# Fitting a helical minibinder to a pentapeptide repeat protein

A flat row of β-strands offers a binder little to enclose. On this target, a pentapeptide repeat-containing protein from an unclassified Bradyrhizobium, the site is a strip of aliphatic side chains bordered by charged and aromatic ones. The chemical problem is to cover the greasy strip while accommodating its polar rim.

Target sequence: MLIEHETFTRETGPPRGRSWDEAVFRWCNFARLEIEGQTIGGALLGCELRGIDWYWGLFNTTLLAHTTFKSCVFRGTSFTQCEVIACRFEDCRFVLDNLQGPCTFNSCMIVETVFDRCEFVVDNPRRAPVFVESRWYGCTQGGCSGLDGVFEPPRRPAGPSRC

Starting binder, 79 residues: MRPITQEDIERYKEAYIELAEELGISEEDAKADLEQVPDEAIASLYRAAEKLKAGSDDGMTFEDALKVIVNVLIRILHA

A model of the two together, with the target as the first chain:
Amino acid sequence: MLIEHETFTRETGPPRGRSWDEAVFRWCNFARLEIEGQTIGGALLGCELRGIDWYWGLFNTTLLAHTTFKSCVFRGTSFTQCEVIACRFEDCRFVLDNLQGPCTFNSCMIVETVFDRCEFVVDNPRRAPVFVESRWYGCTQGGCSGLDGVFEPPRRPAGPSRC
Amino acid sequence: MRPITQEDIERYKEAYIELAEELGISEEDAKADLEQVPDEAIASLYRAAEKLKAGSDDGMTFEDALKVIVNVLIRILHA
């Protein structure tokens, strides 16, 4: 199912009358939604998600490309077997759900993706790290908490810079 | 960071069409796909291919990296 150039707001609600867990969203905007238990298994291309509060979500084998998450809160929401390409997470929080379940990126390929001013709650009773069996290339972070050492360039006596 | 040039964008589009044809998508359909994607999105995907190549330890060529990223876009547009 293909959805293009749509805007989903708190006033209009999320996609209705159809399963959107396999939907492909292209150039869509999502604003100020509260989403509970939703799985996304399709794709996001050129989308913007702003102010989403995402409880118990799962990005499951999802293709994310050229997509930005701004001021979102993920509560026990994870990305599993996703390809995350040229994306941005800005001012986002990745926090525990009410059962103290953390957010993770598990078995993902992450390329040219930026995390700016994001908070990751890493102190959890399951001792789950944020990235589990994931690979990243050309990713950066700045102003984040909970990502210490992640994406950092190694100290190098001689080697290429990040660019 | 290098700015992505129009030549880079055209190289991505050529790789897209080539890989699409290998997967059984006609040249006409591949071109129609690309008309739906703004050049700025293509530029960001091209840069992702550059970063994938640069971060790979396994002898991946840039053409290999470009195909990986192009394949993602083909899968999105033909899902």

All structures here are predicted, and every binding outcome is computed from them rather than measured.

The binder's helix 4 lies across target A43, L45, L63 and I85, with binder R75 forming a salt bridge to target E83. Helix 3 runs along target H66, E112 and Y137, while the end of helix 2 and the following loop meet target R26 and W27. All substitutions are in the binder.

## Helix 4 and the end of helix 2

In trial 1, Q36M/I76V renders the binder more potent in predicted binding. At the end of helix 2, Q36 hydrogen-bonds to target R26, whereas M36 only grazes target E4, R26 and W27. On helix 4, the smaller V76 keeps isoleucine's contacts with target A43, L45 and L63. Binder V72 gains packing on target I85, while binder V37 eases away from target W27. Helix 4 may sit more snugly, but neither substitution is tested alone. This becomes the best design so far.

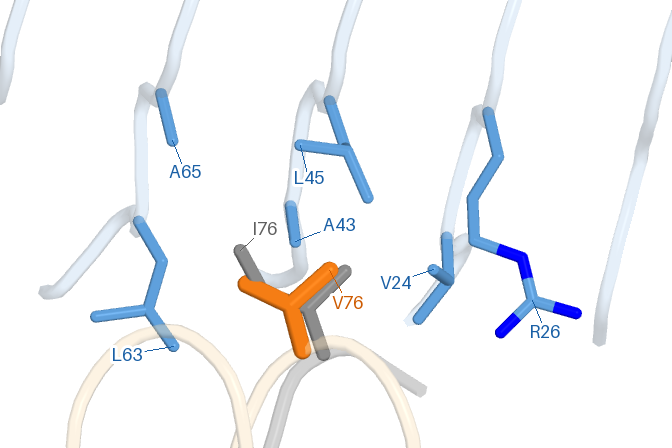
I76V near target A43, L45 and L63, with the old side chain gray, the new one orange and target residues blue. Only one of the repeated predictions is pictured each time, with dashes for its possible hydrogen bonds; some don't hold up in repeat predictions, and the text doesn't count them.

In trial 2, predicted binding under E21K/L23K/M36E is severely impaired. Positions 21 and 23, on helix 1, have no steady target contact before or after. E36, however, puts a carboxylate near target E4, where methionine was neutral, so repulsion is a plausible cause. Binder V37 regains target W27, but binder V72 loses target I85. The variant is dropped.

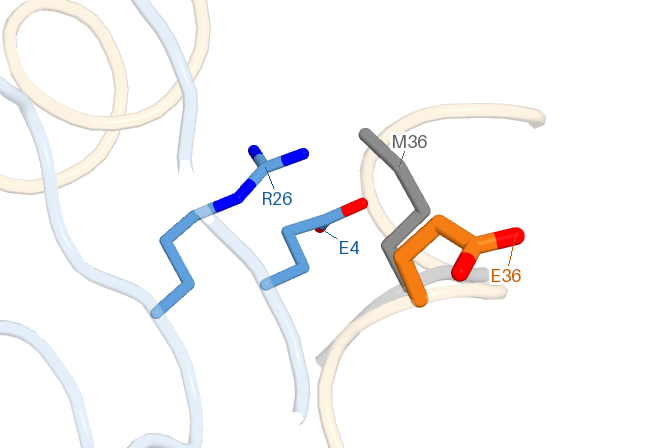
M36E with target E4 and R26.

## The interface margins

Trial 3 flags E40D/V70A/N71D as probably indistinguishable in binding from the best design so far. On helix 3, position 40 only brushes target H66 as either acid. Positions 70 and 71, on helix 4, have no steady target contact in either form. The best design so far stands.

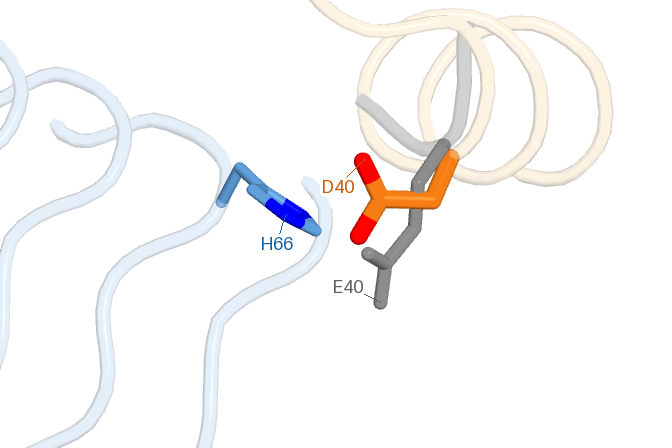
E40D beside target H66.

For trial 4, D57E/V70A, computed binding is essentially unaltered. Loop position 57 keeps its charge, and neither it nor position 70 engages the target steadily before or after. Neither substitution is kept.

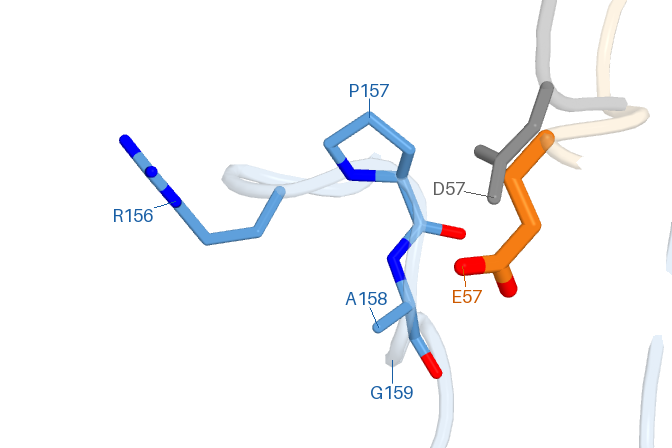
D57E with target R156, P157, A158 and G159.

## Helix 3 and the approach to target W27

In trial 5, modelled binding after P38A/A48H deteriorates sharply. Binder P38 normally rests on target W27, and binder A48, on helix 3, packs against target E112. Alanine removes the proline ring and its backbone restraint, while histidine adds bulk where a methyl group fitted. The variant cannot be placed reliably on the target, so its contacts are unknown. It is discarded.

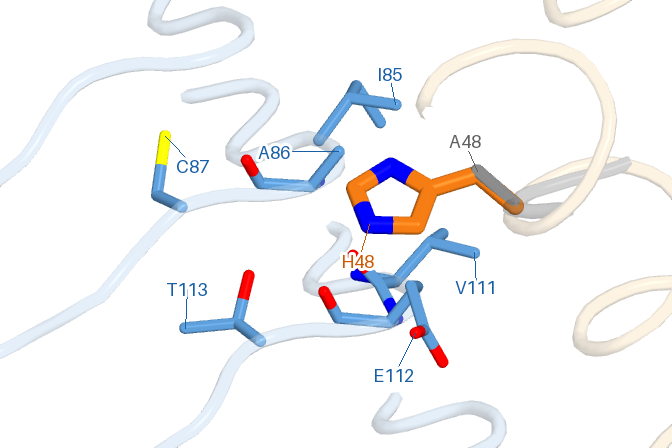
A48H, laid onto the earlier design's pose, near target I85, A86, V111 and E112.

In trial 6, M36Y/A48H renders the binder far less potent in the prediction. Tyrosine replaces a flexible methionine that only skimmed the target, and again no trustworthy complex emerges. A48H is common to both trials, which suggests that position 48 lacks room for a ring, although it is never tested alone. This pair is also set aside.

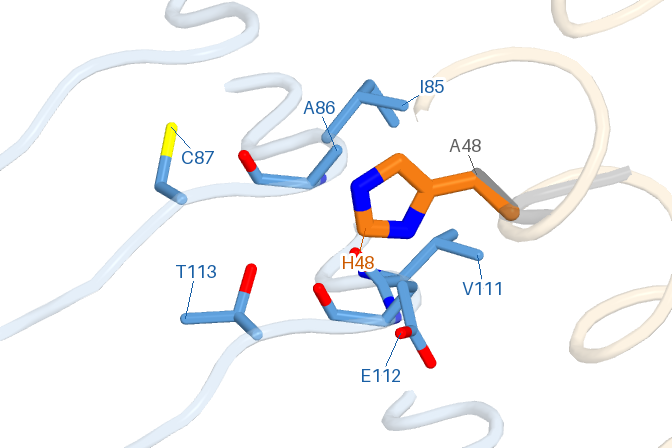
A48H, superimposed on the earlier design's pose, with target A86, V111 and E112.

## Helix 4 and its flanking loops

In trial 7, computed binding under D57K/V72D is greatly impaired. Position 57 had no steady contact, but binder V72 packed on target I85. Aspartate there would press a charge against a hydrophobic side chain, close to acidic target E83. This is the likelier cause, but with no dependable model of the complex it remains an inference. The variant is dropped.

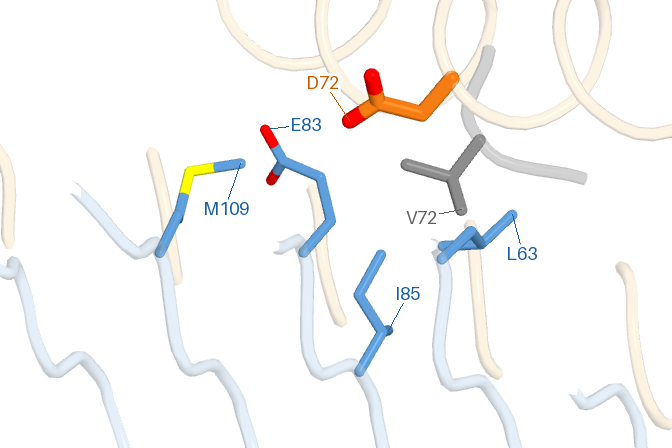
V72D with target L63, E83, I85 and M109.

Trial 8 flags E40D/R75M as probably binding much more loosely than the best design so far. R75 both packs on target L63 and pairs with target E83, whereas M75 holds no steady contact. The binder adopts a different pose, in which D40 leaves target H66 and forms a salt bridge with target R135. Since E40D was tolerated in trial 3, losing the arginine is the more likely cause. Neither substitution is kept.

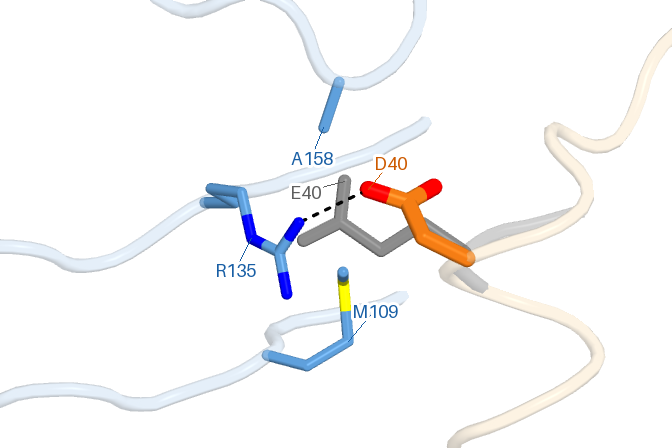
E40D near target M109 and R135, with the old binder laid onto the new pose.

For trial 9, M36E/A79F, computed binding is much weaker. At the binder's C-terminus, A79 only grazes target V24, while F79 packs on target V24 and G42. Binder V37 and V76 also gain contact with target W27 and R26, respectively. Yet E36 again sits near target E4. The recurrence points to charge repulsion, though it does not clear the phenylalanine. The pair is discarded.

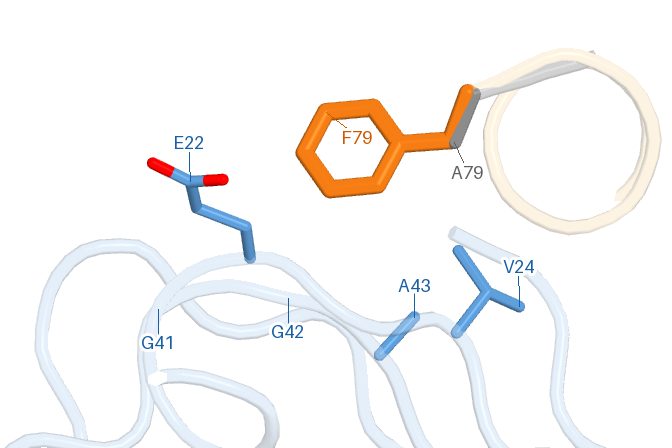
A79F with target V24, G42 and their neighbours.

## Helix 3 and the loops around it

In trial 10, predicted binding after V37A/E40D deteriorates greatly. Loop residue V37 lightly touches target W27, and alanine loses that contact. D40 moves from target H66 to a salt bridge with target R135 and a hydrogen bond with target Y137. Meanwhile, binder V72 loses target I85 and binder V76 loses target A43. The valine at 37 may help position the binder, and the new polar contacts apparently cannot replace the lost packing. The variant is dropped.

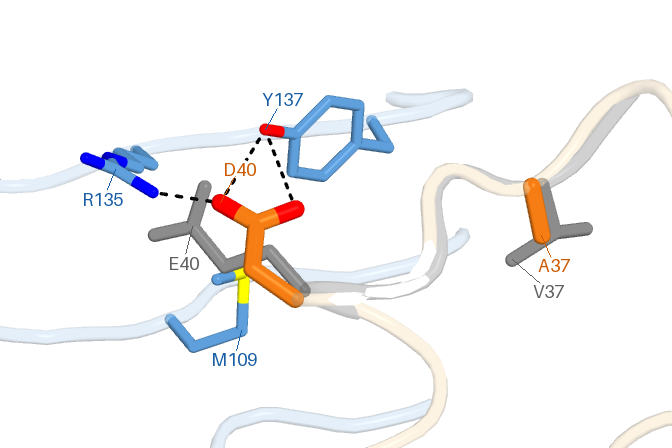
V37A/E40D with target M109, R135 and Y137, the old binder laid onto the new pose.

In trial 11, L45F/V70A/A79P renders the binder more potent in modelled binding. On helix 3, binder L45 only skims target A65, I85 and A86, whereas F45 packs against target L45, A65 and H66. The ring plausibly fills space that leucine left open. P79 turns alanine's glancing contact with target V24 into packing. Position 70 stays out of contact, and V70A made no evident difference earlier, so the gain probably comes from F45, P79 or both. All three are carried forward in the new best design so far.

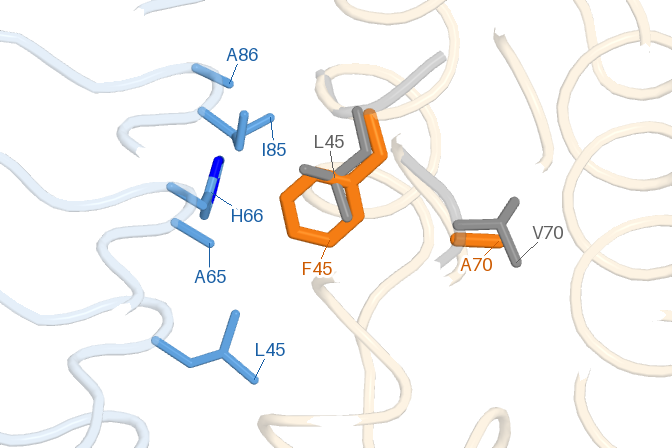
L45F/V70A with target L45, A65, H66, I85 and A86.

In trial 12, predicted binding under R11E/E40D is preserved. The charge reversal falls on helix 1, where neither residue steadily meets the target, and D40 brushes target H66 just as glutamate did. The pair is not retained.

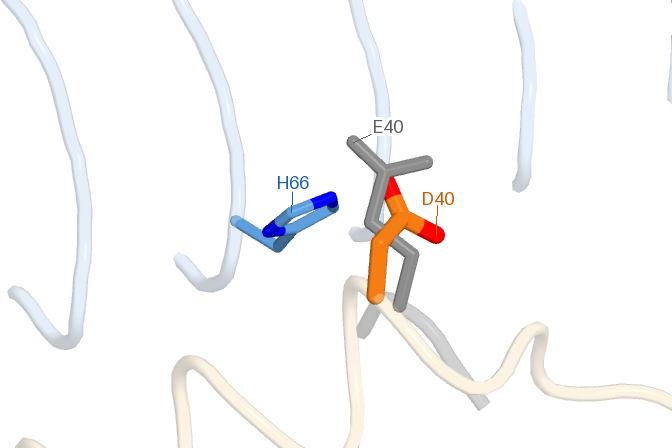
E40D next to target H66.

Trial 13 flags E40D/Y46F as probably binding much like the best design so far. Position 40 again only grazes target H66. Position 46, on helix 3, has no steady target contact with or without its hydroxyl. The best design so far is unchanged.

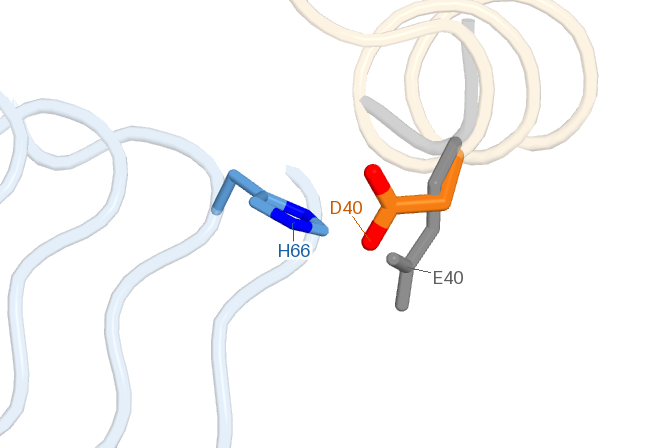
E40D shown with target H66.

For trial 14, L52F/D57S, computed binding is about the same. On helix 3, L52 packs on target Y137, and F52 reaches target V111 as well. Binder F45 adds contact with target A86, while position 57 remains uninvolved. The contacts do not explain why this extra packing brings no gain, and the pair is not kept.

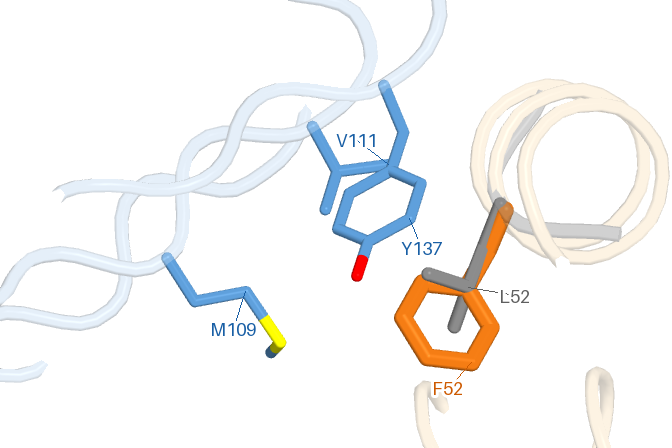
L52F with target M109, V111 and Y137.

In trial 15, modelled binding after S44Y/D58Y deteriorates steeply. Binder S44, on helix 3, hydrogen-bonds to target H66, while loop residue D58 has no steady contact. Tyrosine at 44 may be too large to keep that close approach, but the complex is too uncertain to confirm this, and D58Y could contribute. The variant is discarded.

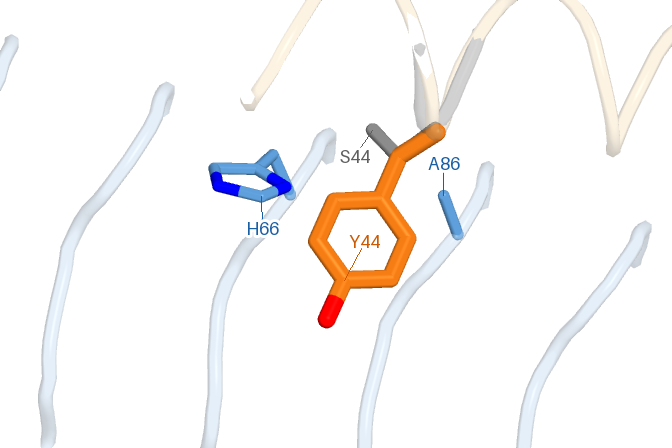
S44Y, laid onto the earlier design's pose, with target H66 and A86.

## The whole interface

The best design overall comes from trial 11 and carries Q36M/L45F/V70A/I76V/A79P. Its interface is confidently modelled, and it is predicted to bind far better than the starting design.

Final binder: MRPITQEDIERYKEAYIELAEELGISEEDAKADLEMVPDEAIASFYRAAEKLKAGSDDGMTFEDALKVIANVLIRVLHP

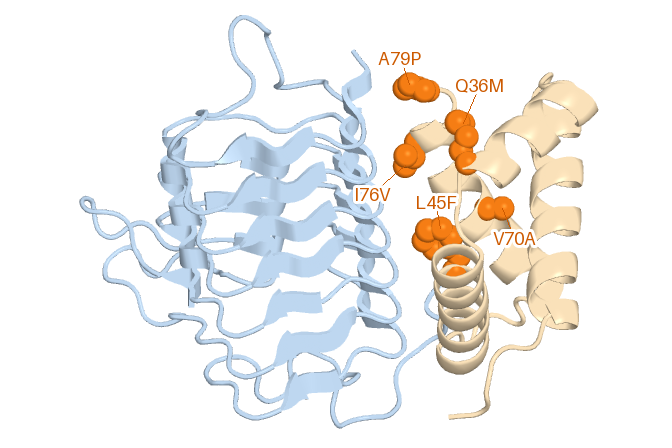
The final complex, with the target pale blue, the binder pale orange and side chains that differ from the start as orange spheres.

The predictions favor hydrophobic coverage of the target's strands. Binder I69, V72, L73 and V76 cover target I85, L45, L63 and A43, with binder F45 against target L45, A65 and H66, and binder P79 on target V24. At the rim, they favor arginine at binder position 75 to pair with target E83, and small residues at 44 and 48 facing target H66 and E112. They also favor keeping binder V37 and P38 beside target W27, and a hydrophobic residue at 52 against target Y137.

Although drawn from combined substitutions, the results argue against an acid at binder position 36 or 72, rings at 44 or 48, and trimming V37 or replacing R75. New contacts are no guarantee of better predicted binding, especially when they come with a like-charge pairing or with lost packing on the strands.